# Side-chain swaps in a minibinder for dynein light chain 1

The target is cytoplasmic dynein light chain 1 from Neoptera.

Target sequence: MSDRKAVIKNADMSEEMQQDAVDCATQALEKYNIEKDIAAYIKKEFDKKYNPTWHCIVGRNFGSYVTHETRHFIYFYLGQVAILLFKSG

Starting binder sequence: PPPPRRFIMIVYIEDENEEDVVVEIYLRLEGSEEPIHIVAVADNRRAAREIIRILLRGFIAAARRGPLFGGGPMTPENVRIIILDDEEEEQQ

The two are predicted to dock like this:
């Protein structure tokens, strides 16, 4: 089992929420191979735990451009997957 | 003189499992560079369009602070947006 390295690039949320995001993404990547399924899992878990409405975006090389316009966000890598999770205002 | 280069944003909006709407976005500078590829999941098409607006505003705001893909500022006037939404394709 390969270890997935978590690298938090930028965040505007509590340390507890940051850890939850990383844990949730880890679970998503264990269950799913497809970016849409990963994004859906993470968004829905955060909607349940921290109230709607969260958006989860999965891809590569995008978070540095959009973090200026989001609130309560985390942008991180888990392995080679870039994840932006943020709450819509 | 050569035409000004544009940023191209291709947006796919597609139903998933009748409960979710998947948004796939490819953003690139015309004629250059690997695109930014983004996948997001929304509760419905209204939410999907709001995510698209948020992302576009974010790209424009970020580009004002520095060049995006080395192509200069991204503005509403120099971005071409192509939306591929199966349900709305036939209405227009």
């Amino acid at each position: 089992m390969s270890d997935r390295k978590a690298v938090i690039k930028n965040a505007d949320m509590s340390e507890e929420m940051q850890q939850d995001a990383v844990d949730c993404a880890t679970q998503a990547l264990e269950k799913y191979n497809i970016e849409k399924d990963i994004a859906a899992y993470i968004k829905k878990e955060f909607d349940k735990k921290y109230n709607p409405t969260w958006h989860c975006i999965v891809g590569r090389n995008f978070g540095s451009y959009v973090t200026h316009e989001t609130r309560h966000f985390i942008y991180f890598y888990l392995g080679q997957v870039a994840i932006l999770l943020f709450k819509s205002g | 003189p050569p035409p000004p280069r544009r940023f191209i944003m291709i947006v796919y909006i597609e139903d998933e499992n009748e409960e979710d709407v998947v948004v796939e976005i490819y953003l690139r500078l015309e004629g250059s560079e690997e695109p930014i590829h983004i996948v997001a999941v929304a509760d419905n098409r209204r939410a999907a369009r709001e995510i698209i607006r948020i992302l576009l505003r974010g790209f424009i705001a970020a580009a004002r602070r520095g060049p995006l893909f080395g192509g200069g500022p991204m503005t509403p006037e120099n971005v071409r947006i192509i939306i591929l939404d199966d349900e709305e394709e036939e209405q227009q």

All structures and outcomes here are computational predictions assessed at the binding interface, not measurements.

## 1. Positions 36, 39 and 41

The binder receives valine in place of Ile36, lysine in place of Val39 and isoleucine in place of Val41, all in its third strand. On the target, Ile36 meets Asn61, Phe62 and Tyr65, while Val41 meets Ala39 and Ala40. Val39 touches target Glu35 and Lys36 and pairs with the Val58 backbone.

Affinity is estimated to be far lower than that of the starting design, which remains the parent. No reliable bound arrangement emerges, so contacts cannot explain the loss.

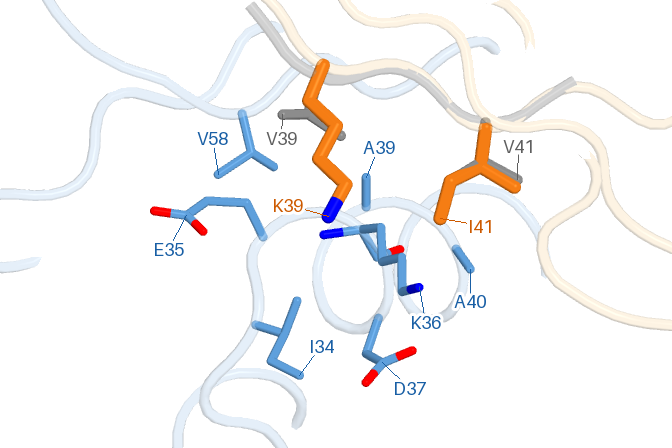
Isoleucine in place of Val41 and lysine in place of Val39, overlaid on the parent's pose, with old side chains gray, new ones orange and target residues, including Glu35, Lys36 and Ala40, blue. These views use one predicted model apiece and draw its polar contacts as dashes; the text follows the consensus of the predictions, so the two can differ.

## 2. Position 47

Glutamate goes in place of Ala47, a binder helix residue with no lasting target contact. With this swap, the binder is predicted to bind better, and the variant becomes the parent.

Glu47 lies against target His55, and binder Glu50 gains a hydrogen bond to target Ser88, although Val41 leaves target Ala39. The longer side chain probably helps by reaching a surface that alanine cannot.

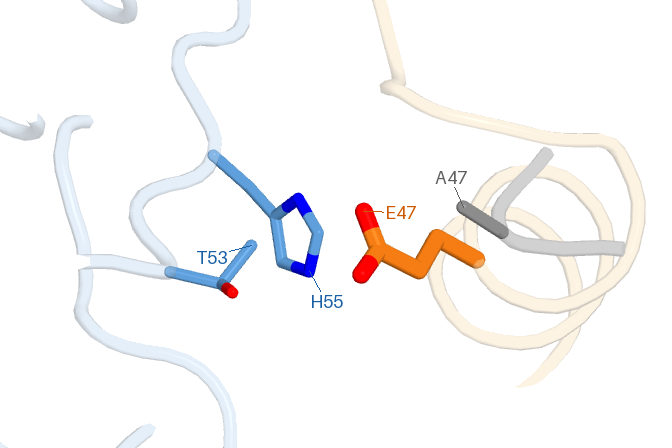
Glutamate in place of Ala47, with target Thr53 and His55.

## 3. Position 20

Tyrosine goes in place of Asp20, which forms a salt bridge from the binder's second strand to target Lys44. The swap is predicted to hinder binding and is dropped.

Tyr20 rests on target Ala40 and Lys44, and binder Val41 shifts from target Lys36 to Ala39. The neutral ring's packing apparently fails to repay the lost charge pair and the disturbance nearby.

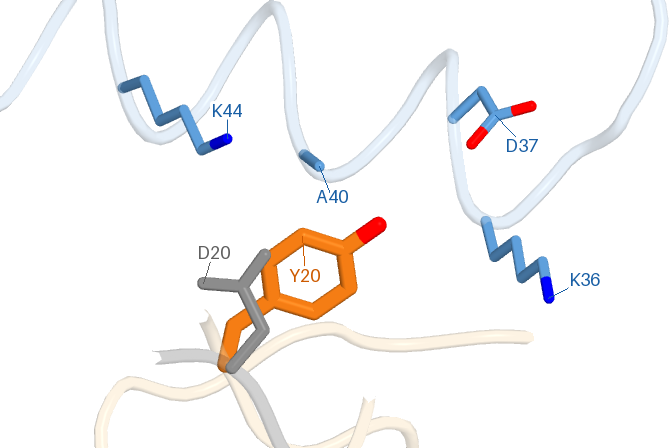
Tyrosine in place of Asp20, with target Lys36, Ala40 and Lys44.

## 4. Positions 41, 55 and 65

This variant has leucine in place of Val41, isoleucine in place of Leu55 and glutamine in place of Arg65. In the parent, Val41 touches target Lys36 and Ala40, Leu55 touches target Ile57 and Val66, and Arg65 touches target His68.

The computed outcome is a less stable complex, and the parent stays. Leu41 keeps only Ala40, Ile55 keeps only Ile57, and Gln65 has no steady partner. Thinner packing is the likely cause, though no swap can be singled out.

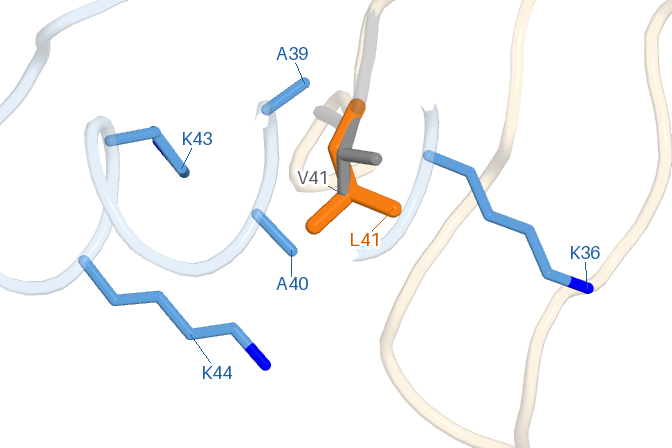
Leucine in place of Val41, with target Lys36, Ala40 and Lys43.

## 5. Positions 38, 39 and 47

The binder takes phenylalanine in place of Ile38, methionine in place of Val39 and leucine in place of Glu47. The old residues' target partners are, respectively, Ile57 and Phe62; Glu35, Lys36 and the Val58 backbone; and His55.

Relative to the parent, the variant is expected to bind about the same, and it is not kept. All those contacts survive, though binder Leu55 loses target Val66. These sites seem to tolerate other side chains that preserve the packing.

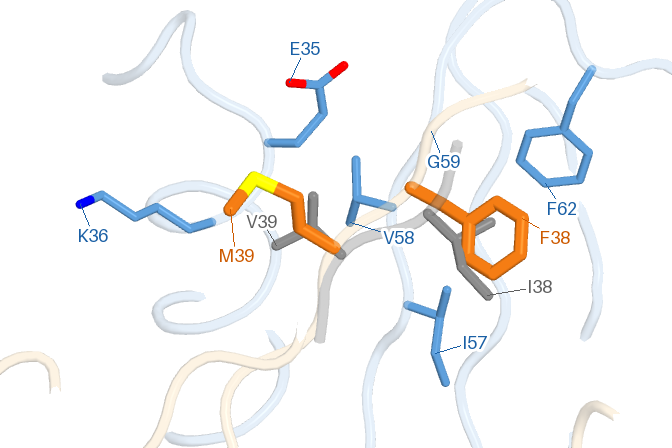
Methionine in place of Val39 and phenylalanine in place of Ile38, with target Glu35, Lys36, Ile57 and Phe62.

## 6. Position 37

Tyrosine goes in place of binder His37, which grazes target Val58, Gly59 and Arg60. Estimated affinity is close to that of the parent, which is retained.

Tyr37 skims the same residues and target Glu35. Exchanging one loosely engaged ring for another seems to add little by itself.

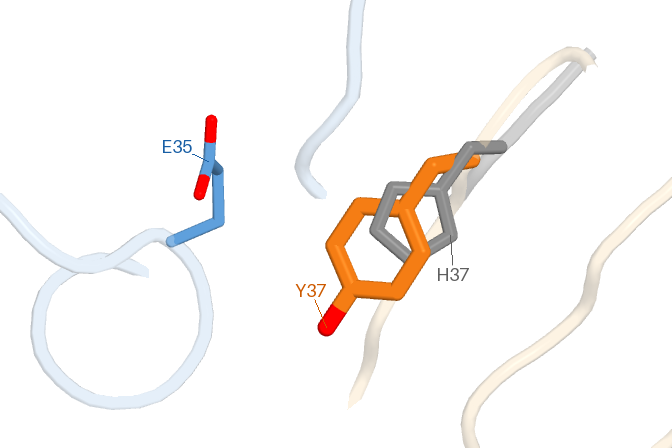
Tyrosine in place of His37, with target Glu35.

## 7. Positions 36, 47 and 54

The swaps are phenylalanine in place of Ile36, proline in place of Glu47 and glutamine in place of Ile54. Ile36 lies against target Phe62 and Tyr65, Glu47 against target His55, and Ile54 against target Glu69 and Phe86.

With these changes, the binder is predicted to bind far worse, and the parent stands. The variant cannot be placed on the target with confidence, so any cause is conjecture. Phenylalanine may crowd its site, proline may disturb the helix, and glutamine gives up hydrophobic surface.

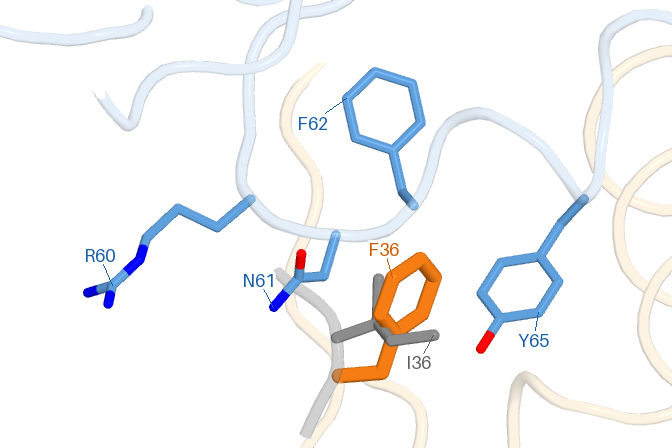
Phenylalanine in place of Ile36, overlaid on the parent's pose, with target Asn61, Phe62 and Tyr65.

## 8. Position 20

Glutamate goes in place of Asp20, the salt-bridge partner of target Lys44. The swap is modelled as roughly neutral for binding and is not adopted.

Glu20 keeps the bridge and also lies along the lysine. Charge appears to matter more here than the exact length of the acid.

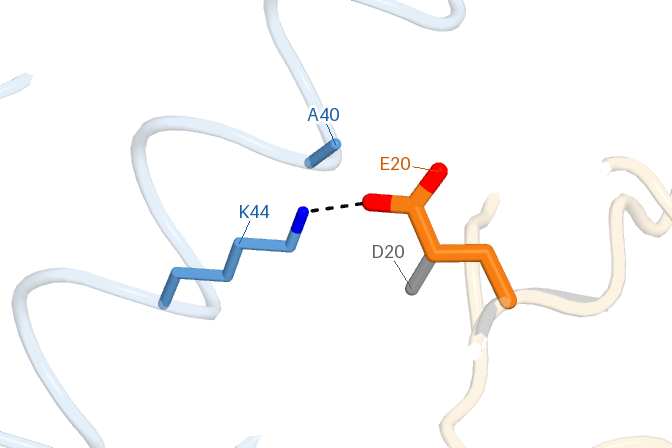
Glutamate in place of Asp20, with target Ala40 and Lys44.

## 9. Positions 41, 47 and 58

This variant carries leucine in place of Val41, glutamine in place of Glu47 and histidine in place of Gly58. Val41 contacts target Lys36 and Ala40, Glu47 contacts target His55, and Gly58 only brushes target Tyr65, Val66 and Glu69.

The set is predicted to destabilize the complex and is discarded. Leu41 trades target Lys36 for Lys43, and Gln47 keeps His55. His58 meets target Val66 and hydrogen-bonds to Thr67, but binder Leu55 and Arg57 lose target Val66 and Glu69, respectively. The new contacts may come at the expense of more useful ones.

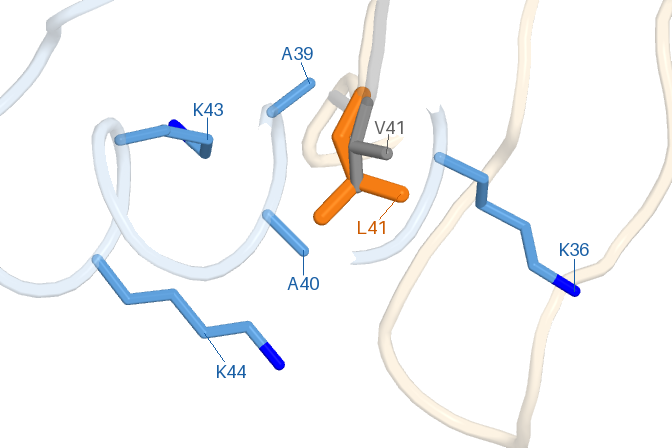
Leucine in place of Val41, with target Lys36, Ala40 and Lys43.

## 10. Positions 16 and 51

Valine goes in place of Glu16, which forms a salt bridge with target Lys36, and leucine in place of Ile51, which touches target His55. Predicted binding is about the same, so the parent stays.

Val16 hardly reaches Lys36, while Leu51 keeps His55 and adds target Phe86. Binder Glu50 and Arg57 lose their respective contacts with target Ser88 and Glu69. Gains and losses may cancel, or each may be small.

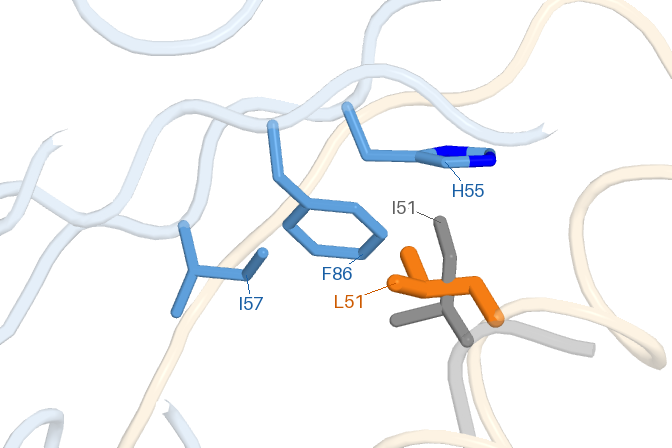
Leucine in place of Ile51, with target His55, Ile57 and Phe86.

## 11. Positions 37 and 67

The binder receives tyrosine in place of His37 and leucine in place of Pro67. His37 sits loosely by target Val58, Gly59 and Arg60, and Pro67, in a loop, has no steady partner.

Affinity is estimated to be higher than the parent's, and both swaps are carried forward. Tyr37 makes a backbone-to-backbone hydrogen bond with target Arg60, and binder Val39 gains packing against target Val58. Leu67 grazes target Tyr65, which binder Ile36 releases. Since Tyr37 alone is neutral in variant 6, the gain seems to need Leu67, alone or in combination, perhaps letting the strand settle closer.

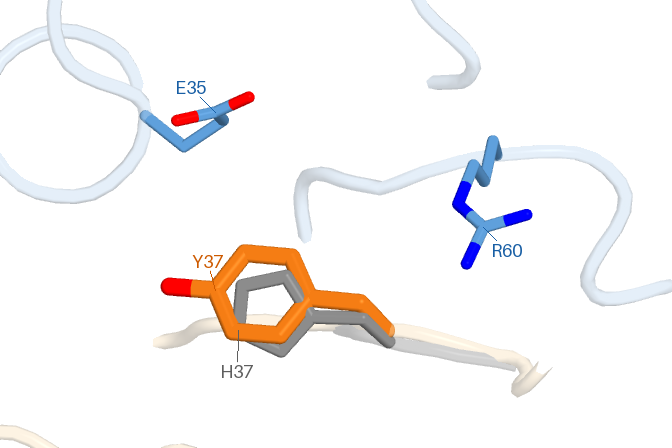
Tyrosine in place of His37, with target Glu35 and Arg60.

## 12. Positions 18 and 20

Proline goes in place of Glu18, a binder loop residue without a regular contact, and tyrosine in place of Asp20, the partner of target Lys44. With both swaps, the binder is expected to bind far worse, and neither is kept.

Tyr20 lies on target Ala40 and Lys44, and binder Glu19 takes over the salt bridge without rescuing the design. Binder Val39 and Val41 lose packing against target Val58 and Lys36, respectively. Pro18 stays unengaged, but may add to the tyrosine's cost by constraining the loop.

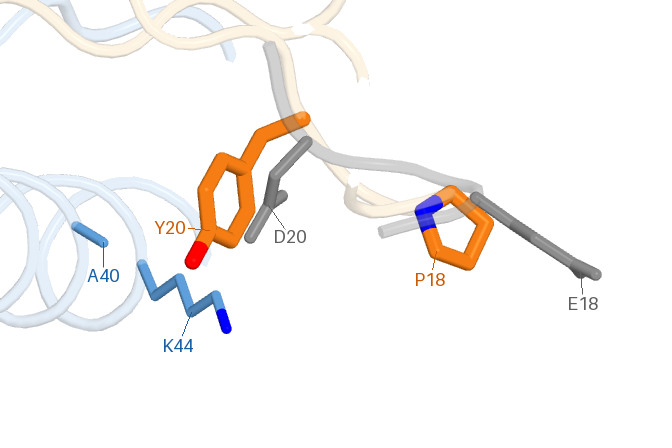
Tyrosine in place of Asp20 and proline in place of Glu18, with target Ala40 and Lys44.

## 13. Position 19

Aspartate goes in place of Glu19, a loop residue with no steady target contact in the parent. The computed stability of the complex is essentially unchanged, and the parent stays.

Asp19 is likewise unengaged, which probably explains the tolerance. Elsewhere, binder Phe59 gains target Val66 and binder Leu55 loses target Ile57.

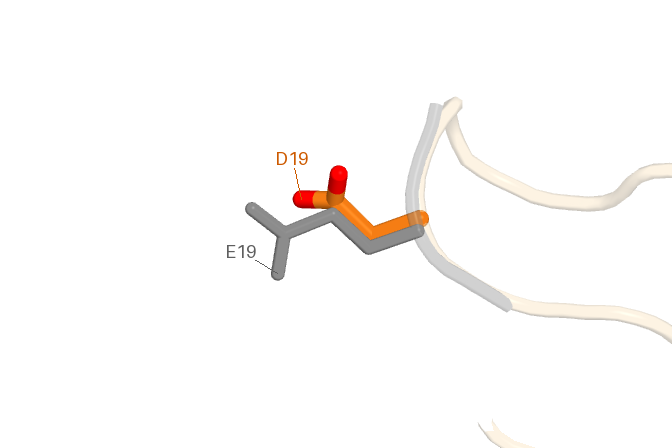
Aspartate in place of Glu19, with no target residue near enough to draw.

## 14. Positions 20 and 61

The swaps are tyrosine in place of Asp20, which pairs with target Lys44, and arginine in place of Ala61, a helix residue without a lasting contact. Relative to the parent, the variant is predicted to bind far worse and is dropped.

Arg61 reaches target His68 and forms a salt bridge with Glu69, but Tyr20 touches only target Ala40. Packing from Val39 to target Val58 and from Val41 to target Lys36 disappears, as does the Glu50 hydrogen bond to target Ser88. These losses apparently outweigh the new charge pair.

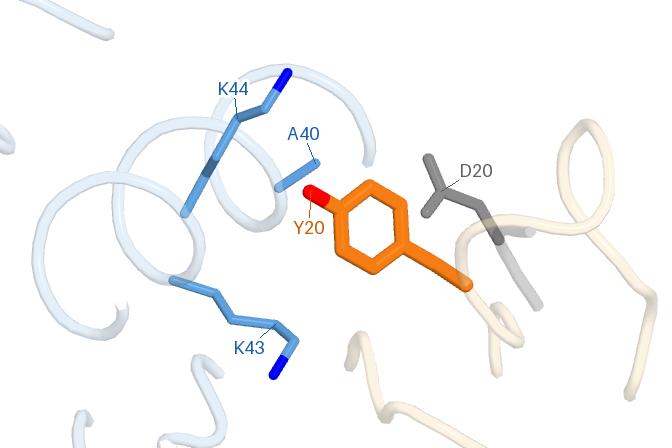
Tyrosine in place of Asp20, with target Ala40, Lys43 and Lys44.

## 15. Positions 19, 20 and 68

The binder takes aspartate in place of Glu19, tyrosine in place of Asp20 and glutamate in place of Leu68. Of the old residues, only Asp20 has a steady partner, target Lys44.

Estimated affinity is lower than that of the parent, which is retained. Asp19 and Glu68 find no partners, and Tyr20 rests on target Ala40 and Lys44. Binder Val41 again slips from target Lys36 to Ala39, and Glu50 loses target Ser88. The resemblance to variant 3 suggests that the tyrosine contributes.

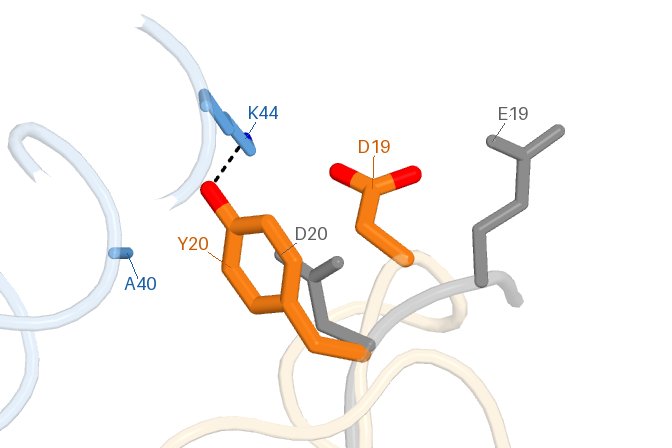
Tyrosine in place of Asp20 and aspartate in place of Glu19, with target Ala40 and Lys44.

## 16. Position 61

Arginine goes in place of the binder's unengaged Ala61, this time alone. The binder is predicted to bind about equally well, and the swap is not kept.

Arg61 again touches target His68 and pairs with Glu69, while binder Phe59 gains target Val66. The bridge may only just repay the cost of desolvating and ordering a flexible side chain. This points to Tyr20, alone or together with Arg61, as the liability in variant 14.

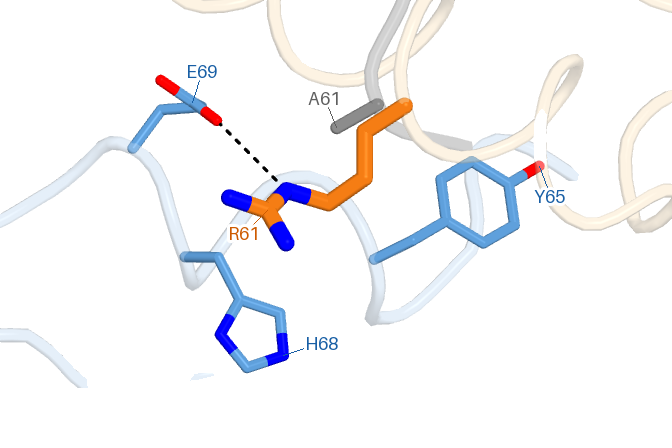
Arginine in place of Ala61, with target Tyr65, His68 and Glu69.

## 17. Positions 20 and 38

Tyrosine goes in place of Asp20, the partner of target Lys44, and methionine in place of Ile38, which sits against target Ile57 and Phe62. The pair is modelled as hindering binding and is set aside.

Met38 keeps only Ile57. Tyr20 lies on target Ala40 and Lys44, leaving the salt bridge to binder Glu19. Val41 moves from target Lys36 to Ala39 and Lys43, Val39 loses packing on target Val58, and Glu50 loses target Ser88. This echoes the other Tyr20 variants, leaving methionine's share unclear.

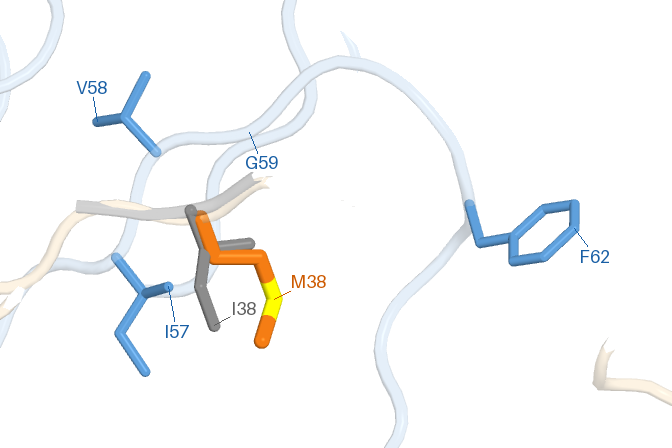
Methionine in place of Ile38, with target Ile57 and Phe62.

## 18. Positions 19, 35 and 38

This variant has aspartate in place of Glu19, glutamate in place of Pro35 and methionine in place of Ile38. The two loop residues lack steady contacts, while Ile38 touches target Ile57 and Phe62.

The swaps are predicted to stabilize the complex, and all are kept. Binder Glu35 forms a backbone hydrogen bond with target Asn61, and Met38 spans target Ile57, Phe62 and Val66. Binder Tyr37 gains packing against target Arg60, although Leu55 loses target Ile57. Asp19 remains unengaged and is neutral alone, so the gain probably comes from Glu35, Met38 or both. Replacing proline frees a backbone amide, and flexible methionine can adapt to a broad hydrophobic patch.

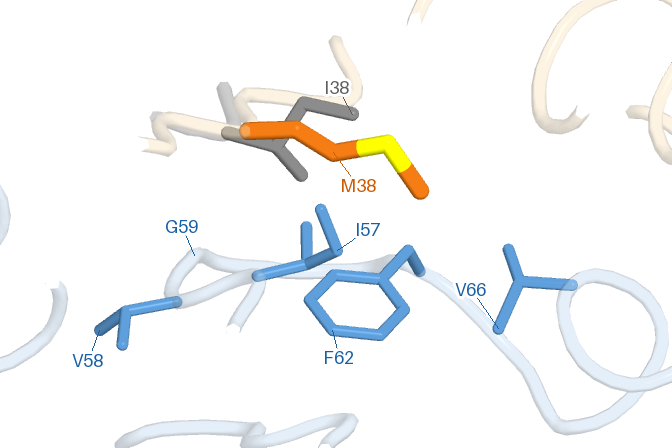
Methionine in place of Ile38, with target Ile57, Phe62 and Val66.

## What the target wants from a binder

Variant 18 is the best design overall, with a confidently modelled interface and far better predicted binding than the start. It carries Asp19, Glu35, Tyr37, Met38, Glu47 and Leu67.

Final binder sequence: PPPPRRFIMIVYIEDENEDDVVVEIYLRLEGSEEEIYMVAVADNRREAREIIRILLRGFIAAARRGLLFGGGPMTPENVRIIILDDEEEEQQ

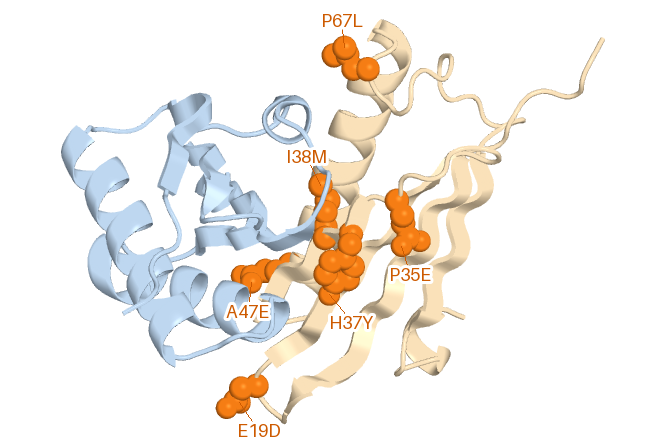
The final complex, with the target pale blue, the binder pale orange and side chains that differ from the start as orange spheres.

The predictions favor a binder whose residues 35 to 39 make backbone hydrogen bonds with target Val58, Arg60 and Asn61. Hydrophobic side chains support this strand: Ile36 against target Phe62, methionine or isoleucine at 38 against target Ile57 and Phe62, and valines at 39 and 41 beside target Lys36. Tyr37 is favored in company with Leu67.

On the binder helix, they favor a residue at 47 long enough to reach target His55, such as glutamate. The best design also keeps nonpolar residues at 51, 54, 55 and 59, facing target His55, Phe86, Val66 and Tyr65, respectively. At binder position 20, either aspartate or glutamate suits target Lys44.

The clearest thing to avoid is tyrosine at 20, since every variant carrying it has weaker predicted binding. Larger residues at 41, replacements for Ile36 and new prolines at 18 or 47 also appear only in poorer variants, though always alongside other swaps. An extra contact need not improve predicted binding, particularly when existing ones are lost with it.